# Side-chain swaps in a nanobody against ribosomal protein S30

Our target is the bacterial 30S ribosomal protein S30: MELQIEARNLELRQSWKDRIEQEKEKLLRHHPGLVHHLRATVEGTKQYKEGGYELLVVASVPNDTVVVKKRGEKVTTLIVEAFDTLGLQLKEMQRKKRQTFKTQDTERFNALDEATEAGAPE

Our starting nanobody, numbered sequentially along its chain, is: EVQLLESGGGEVQPGGSLRLSCAASGFTVSSSVMSWYRQAPGKQREWVSTISWDGGTMYAESVKGRFTISRDNAKNTLYLQMSSLRAEDTAVYYCAAADMDPGSASNLDYWGQGTLVTVKP

Modelled complex:
């Protein structure tokens, strides 16, 4: 698994790098072998907005990517929130992947239970 | 209104090259995360490449070293340069852009209609 940490318009603080690494290790423990590449970018926002910072995390997984953006005043909080959101998205993507395979054949089989899907999988 | 329009698909011999284009309107490509996906007949759509707003690039292992994602901010256009093409690269190629609303769960919410690439001897 490859991790890249970048900054725009500011210098990365070591505490941010350390926290990203910590959150990455936690994510990998919960989703072993799933994520191939992570790219985290911290950017200072324009002074006309509250928050001060934006954090973008892009993760590659088999056949897909996940993109998470957070904005706020404290970068370490954004890191925790972004990786929490990423973990939820990975869990949901794996759940939907199982359901998508079933939905392709399930239109016939779920005729009695029609409340769930509008038709062909997307 | 966001619109994505792919072009540049066609038939090519194995080992050949093509460049796909994705003209964007309704947003600025340099302010978004943009991706290429592809779908071969009878298969699931699969991720090919992504360019982040900071210009960093990511590639699926199956295309790394052969494909190059890029953008032209002046033309508001995303590109996929494909080389050393193989039969397994035959697919409809889709351009996608992430919804950059802060606080949104990440999703590629905007998709083009696709352009067909056929690699056939």
């Amino acid at each position: 698994m490859e991790l890249q940490i970048e900054a725009r318009n500011l210098e990365l603080r070591q505490s941010w790098k350390d926290r990203i690494e910590q959150e990455k290790e936690k994510l990998l423990r919960h989703h072993p072998g799933l994520v191939h590449h992570l790219r985290a970018t911290v950017e200072g926002t324009k002074q006309y907005k509250e928050g001060g910072y934006e954090l973008l995390v892009v993760a590659s997984v088999p056949n897909d990517t996940v993109v998470v953006k957070k904005r706020g005043e404290k970068v370490t909080t954004l890191i925790v929130e972004a990786f929490d959101t990423l973990g939820l998205q990975l869990k949901e993507m794996q759940r939907k992947k199982r359901q998508t395979f079933k939905t392709q054949d399930t239109e016939r089989f779920n005729a009695l239970d029609e409340a769930t899907e509008a038709g062909a999988p997307e | 209104e966001v619109q994505l329009l792919e072009s540049g698909g066609g038939e090519v011999q194995p080992g050949g090259s093509l460049r796909l284009s994705c003209a964007a309107s309704g947003f600025t490509v340099s302010s978004s995360v943009m991706s290429w996906y592809r779908q071969a007949p009878g298969k699931q759509r699969e991720w090919v490449s992504t360019i982040s707003w900071d210009g960093g690039t990511m590639y699926a292992e199956s295309v790394k070293g052969r494909f190059t994602i890029s953008r032209d901010n002046a033309k508001n256009t995303l590109y996929l340069q494909m080389s050393s093409l193989r039969a397994e690269d035959t697919a409809v190629y889709y351009c996608a852009a992430a919804d950059m609303d802060p606080g949104s769960a990440s999703n590629l919410d905007y998709w083009g209609q696709g352009t067909l690439v056929t690699v056939k001897p």

Every structure and outcome here comes from comparing computed models, and none is measured.

Round 1. Swap Pro102 to Glu and Asn107 to Leu, and the nanobody ends up a far stronger predicted binder. Asn107 has no stable partner, whereas leucine rests against target Asp64, Val66 and Met93, plausibly burying hydrophobic surface. Position 102 loses contact with target Arg71. We cannot divide the credit, and both swaps enter the parent sequence, our best design so far.

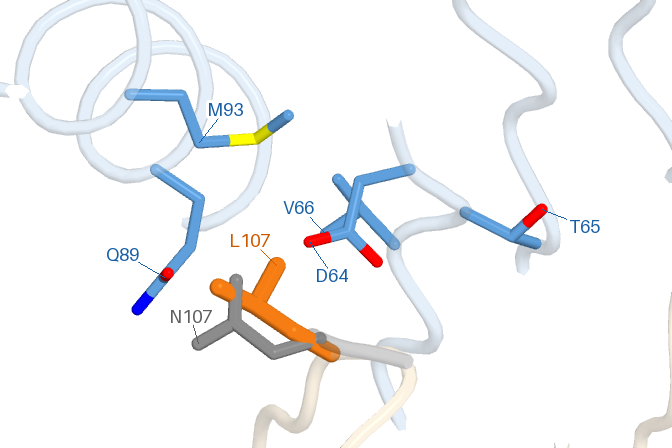
Asn107 to Leu near target Asp64, Val66 and Met93 (blue), with the old side chain (gray) overlaid on the pose of the new (orange). In every panel, a dashed line is a polar contact in that particular model; some don't hold up in repeat predictions, and the text doesn't count them.

Round 2. With Trp53 to Tyr, Leu107 to Asn and Asp109 to Gln, the modelled complex seems much more loosely bound. Tyr53 hydrogen-bonds to target Glu54, and Gln109 to the backbone of target Thr65, but the leucine's packing vanishes and the nanobody shifts. The new bonds apparently cannot compensate, so we keep the parent sequence.

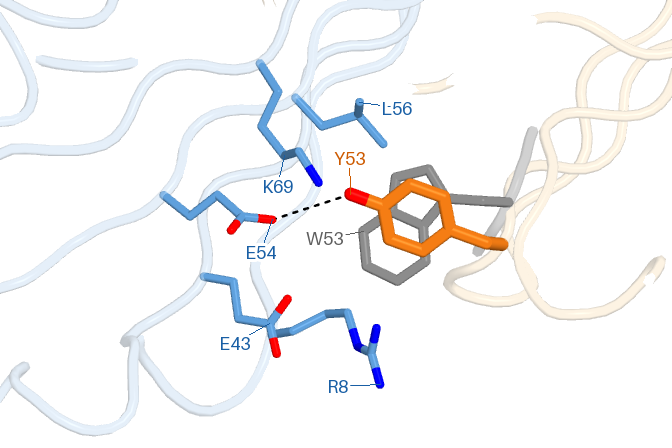
Trp53 to Tyr near target Glu54 and Leu56.

Round 3. Predicted affinity for Gly56 to Glu plus Ser104 to Thr is severely compromised. Glu56 gains a salt bridge to target Arg39, but position 104 loses its hydrogen bonds to target Lys69 and Lys70. Threonine's extra methyl may disturb the loop, though either swap could be responsible. Neither is kept.

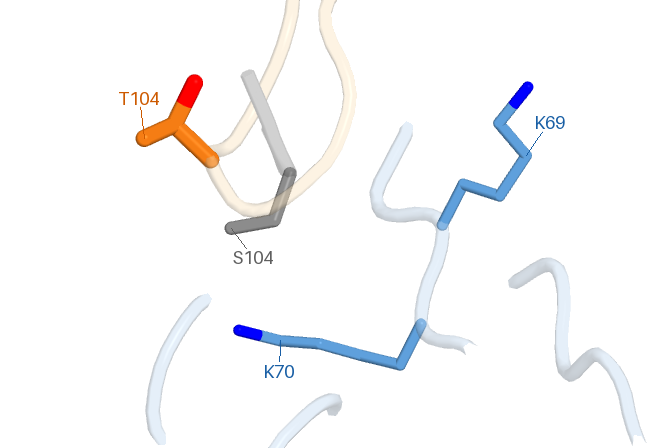
Ser104 to Thr beside target Lys69 and Lys70.

Round 4. Here, Gly56 to Trp, Ser104 to Trp and Leu107 to Ile render the nanobody far less sticky toward the target in the prediction. It cannot be placed reliably, so we have no contacts to interpret. Two large rings replacing small residues might crowd the interface. The parent sequence stands.

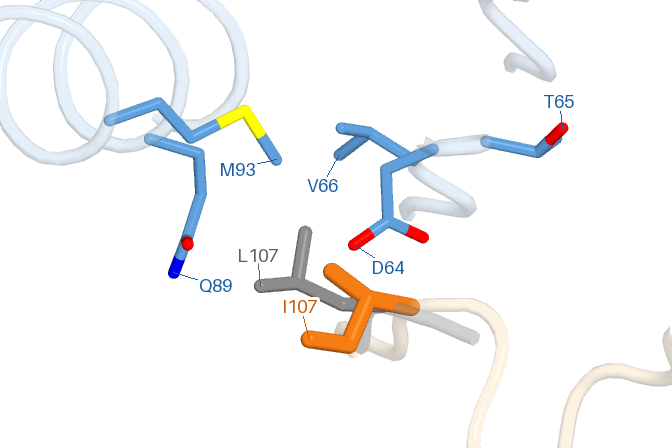
Leu107 to Ile, with target Asp64, Val66 and Met93.

Round 5. Swap Glu102 to Asp, and the nanobody is predicted to bind much like the parent sequence. The shorter acid forms salt bridges with target Lys69 and Arg71, where glutamate has no lasting contact. Nearby, hydrogen bonds to the target pass from binder Ser104 to Gly103, and binder Met100 loses one. These changes may cancel, and we retain glutamate.

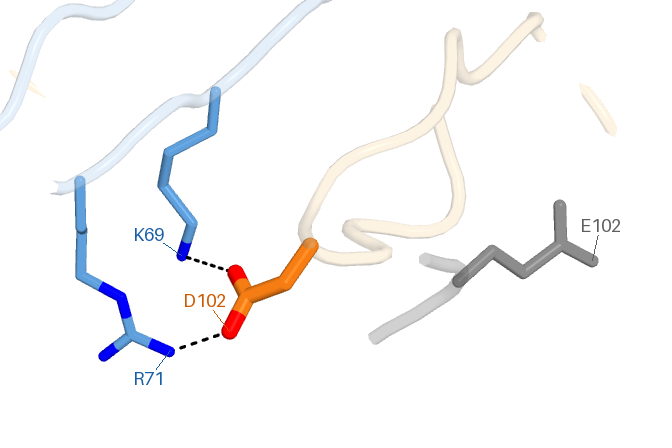
Glu102 to Asp near target Lys69 and Arg71, with the old binder overlaid on the new pose.

Round 6. With Leu107 to Thr, the computed complex seems about as tightly bound. Threonine keeps contact with target Asp64 and trades target Val66 and Met93 for Gln89. A large hydrophobic side chain therefore seems dispensable here, although leucine stays.

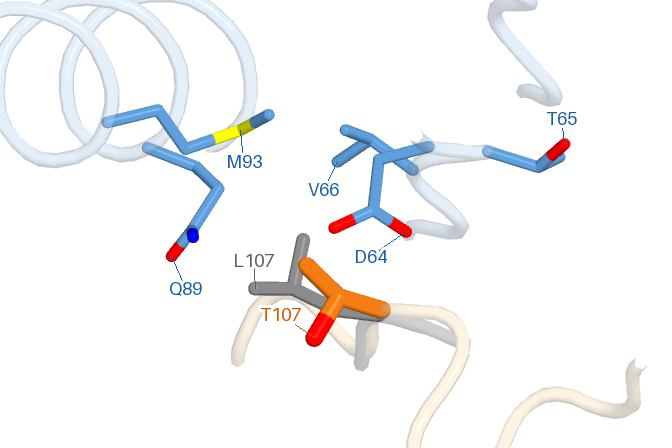
Leu107 to Thr among target Asp64, Val66, Gln89 and Met93.

Round 7. Predicted affinity for Trp53 to Tyr alone is improved. Tryptophan lies against target Arg8, Glu43 and Leu56. Tyrosine keeps the Leu56 contact and hydrogen-bonds to target Glu54, suggesting that a ring with a polar tip suits this spot. Tyr53 joins the parent sequence, and we see that its companions in round 2 masked a useful swap.

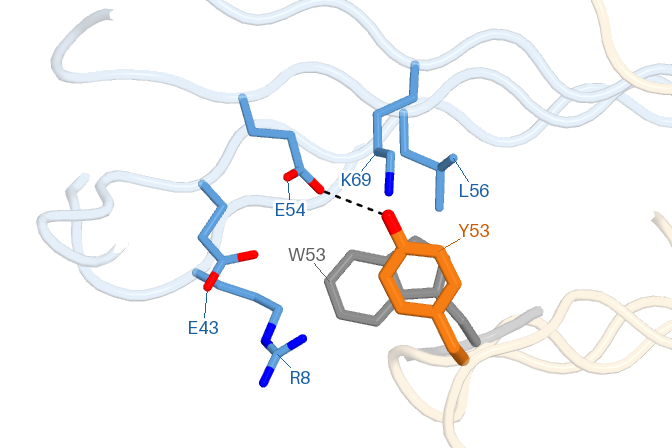
Trp53 to Tyr among target Arg8, Glu43, Glu54 and Leu56.

Round 8. In the model, Ser52 to Ala leaves the nanobody about as sticky as before. Serine only grazes target Leu56 and Val58, and alanine grazes just Leu56, so the hydroxyl probably contributes little. The parent sequence is unchanged.

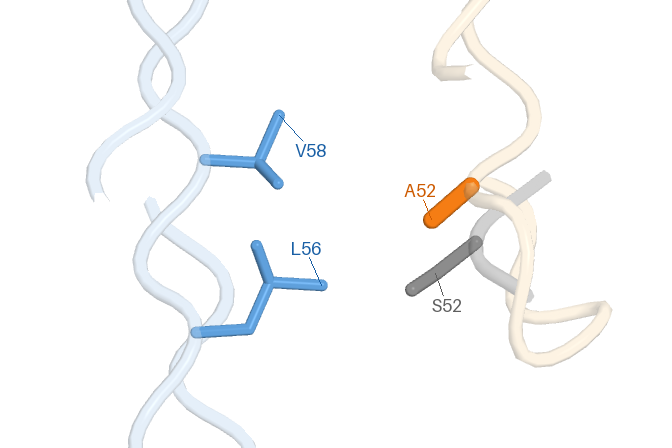
Ser52 to Ala beside target Leu56 and Val58.

Round 9. Swap Ala105 to Met, Ser106 to Ile and Leu108 to Tyr, and we get a far weaker predicted binder. Position 105 still meets target Gln89, but 106 loses its backbone pairing with target Val67, and 108 loses its hydrogen bond and packing with target Asp64. The CDR3 loop seems to loosen from this target strand, and we discard all three.

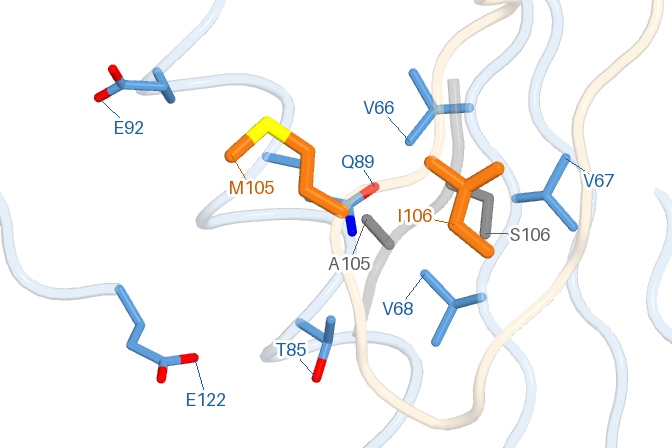
Ser106 to Ile and Ala105 to Met near target Val66, Val67 and Gln89.

Round 10. With Glu102 to Asp, Leu107 to Asn and Leu108 to Trp, the predicted complex seems far more loosely bound. Position 102 loses its salt bridge to target Arg71, 107 leaves its patch around target Val66, and 108 moves from target Asp64 and Thr65 to Val67. The whole nanobody repositions, perhaps to accommodate the tryptophan. Nothing carries forward.

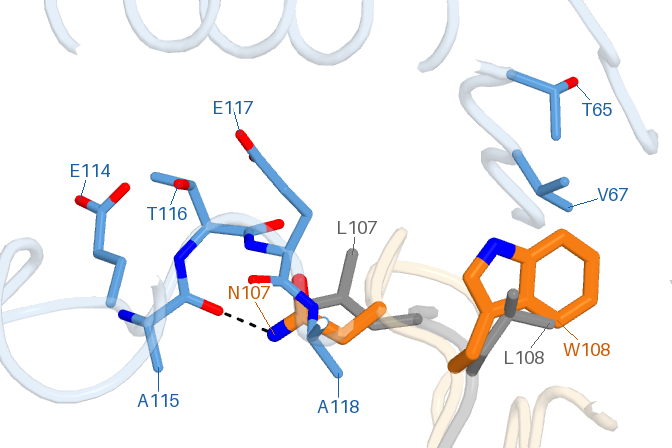
Leu107 to Asn and Leu108 to Trp near target Thr65, Val67 and Ala118, with the old binder overlaid on the new pose.

Round 11. Computed affinity for Leu108 to Phe is sharply compromised. Phenylalanine keeps the backbone hydrogen bond to target Asp64 and still touches target Thr65, but no longer packs against Asp64. Binder Ser35 also loses its bond to Thr65, and binder Glu102 its salt bridge to target Arg71. This lone swap suggests that an aromatic ring fits poorly here, so leucine remains.

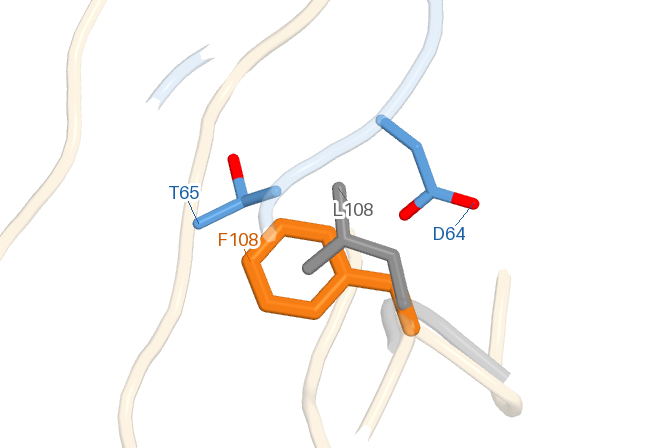
Leu108 to Phe beside target Asp64 and Thr65.

Round 12. Here, Glu102 to Asp and Leu107 to Asn render the modelled nanobody less sticky. Position 102 lets go of target Lys69 and Arg71. Asn107 hydrogen-bonds to target Asp64 but lacks leucine's contacts with target Val66 and Gln89. Since Asp102 alone makes little difference in round 5, asparagine is the likelier cause. We take neither.

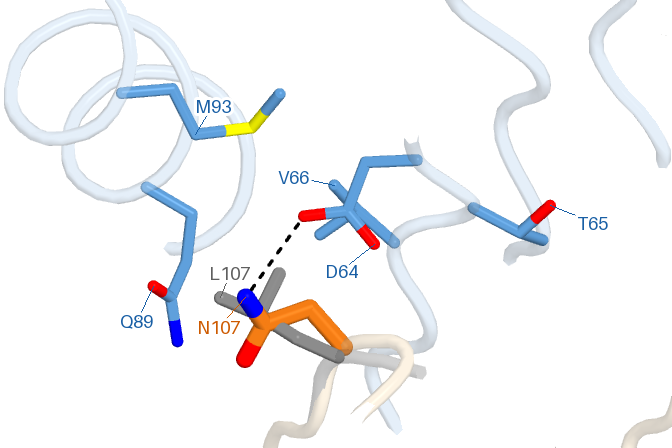
Leu107 to Asn near target Asp64, Val66 and Gln89.

Round 13. Swap Ser52 to Ala, Met100 to Val and Glu102 to Asp, and the nanobody ends up a stronger predicted binder. Val100 keeps methionine's contact with target Val67 and adds Lys69. Asp102 forms salt bridges to both target Lys69 and Arg71, where glutamate bridges only to Arg71, while Ala52 stays peripheral. Packing and charge pairing may cooperate, though no swap can claim the gain alone. All three enter the parent sequence.

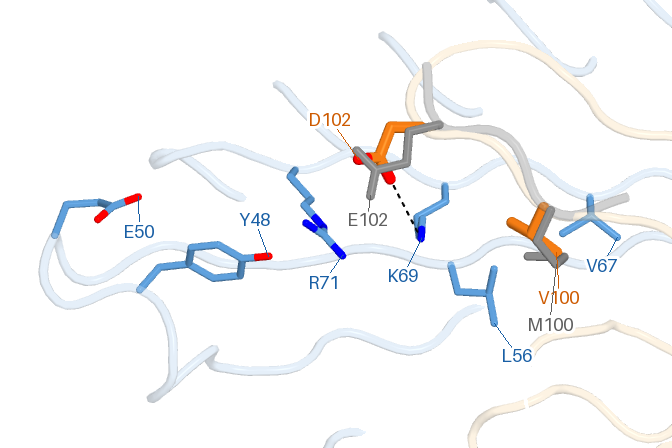
Glu102 to Asp and Met100 to Val near target Val67, Lys69 and Arg71.

Round 14. With Tyr53 to Trp, Met58 to Tyr and Val100 to Gly, the modelled complex seems much more loosely bound. Position 53 loses its hydrogen bond to target Glu54, and 58 exchanges packing against target His37 for a bond to target Thr41. Glycine has no side chain to cover target Val67 and Lys69. Each loss may contribute, and we keep the parent sequence.

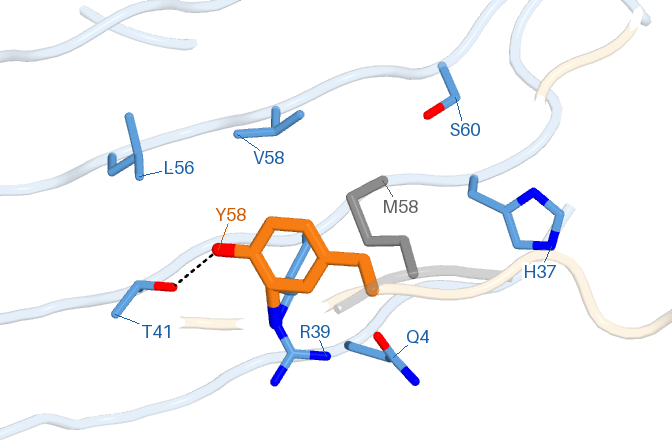
Met58 to Tyr among target His37, Arg39, Thr41 and Val58.

Round 15. Expected affinity for Leu107 to Ile is essentially unaltered. Isoleucine touches target Asp64 and Gln89 but misses Val66, just as threonine does, again suggesting some freedom of shape here. We stay with leucine.

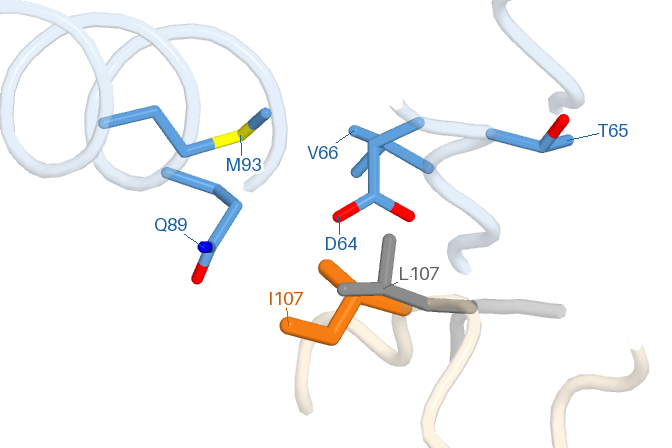
Leu107 to Ile near target Asp64, Val66 and Gln89.

Round 16. In the prediction, Asp102 to Ala and Leu108 to Phe render the nanobody far less sticky. Alanine still touches target Arg71 but cannot form either salt bridge, and Phe108 again loses packing against target Asp64. Because phenylalanine alone is so costly in round 11, we cannot tell how much the charge matters. Both swaps are dropped.

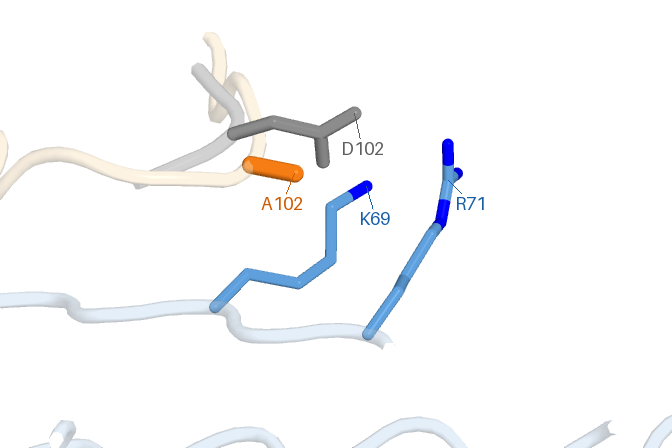
Asp102 to Ala beside target Lys69 and Arg71.

Round 17. Swap Tyr59 to His, and the nanobody is expected to bind about like the parent sequence. Either ring merely brushes target His37, which probably explains the indifference. Tyrosine stays.

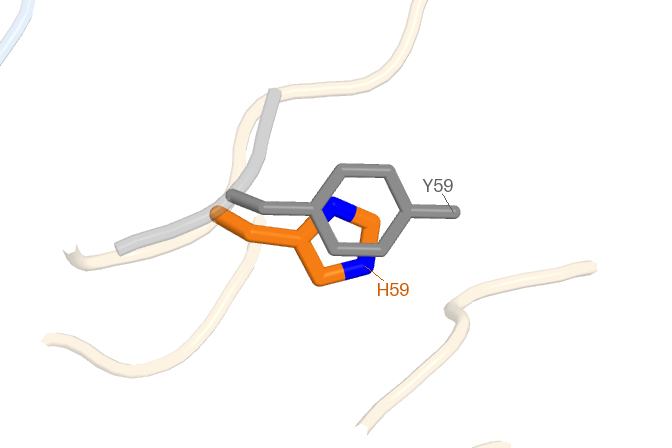
Tyr59 to His, with no target residue near enough to draw.

The best design overall comes from round 13 and is predicted to bind far better than the start: EVQLLESGGGEVQPGGSLRLSCAASGFTVSSSVMSWYRQAPGKQREWVSTIAYDGGTMYAESVKGRFTISRDNAKNTLYLQMSSLRAEDTAVYYCAAADVDDGSASLLDYWGQGTLVTVKP

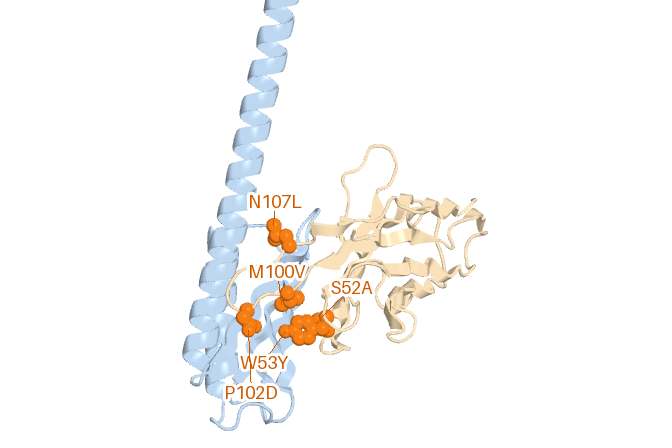
The final complex, with the target pale blue, the binder pale orange and side chains that differ from the start as orange spheres.

So what does this target want? The predictions favor a CDR3 that follows the target strand from Asp64 to Arg71, making backbone hydrogen bonds through binder Gly103, Ser106 and Leu108. Along that loop, they favor the combination of valine at 100, against target Val67 and Lys69, and a short acid at 102, by target Lys69 and Arg71. Binder position 107 accepts leucine, isoleucine or threonine, all of which offer methyl groups for packing, while 108 prefers leucine to every aromatic tried.

In CDR2, they favor tyrosine at 53, reaching target Glu54 and Leu56. The best model also pairs binder Asp54 with target Arg39, lays binder Met58 and Trp47 against target His37, and bonds binder Ser35 and Tyr37 to target Thr65, though none of these is tested individually. Binder positions 52 and 59 tolerate the modest swaps tried.

The predictions argue against aromatic rings at binder position 108 and probably asparagine at 107. More tentatively, since the evidence comes from combined swaps, they disfavor enlarging binder Ser104 or Ser106, or removing the side chain at 100.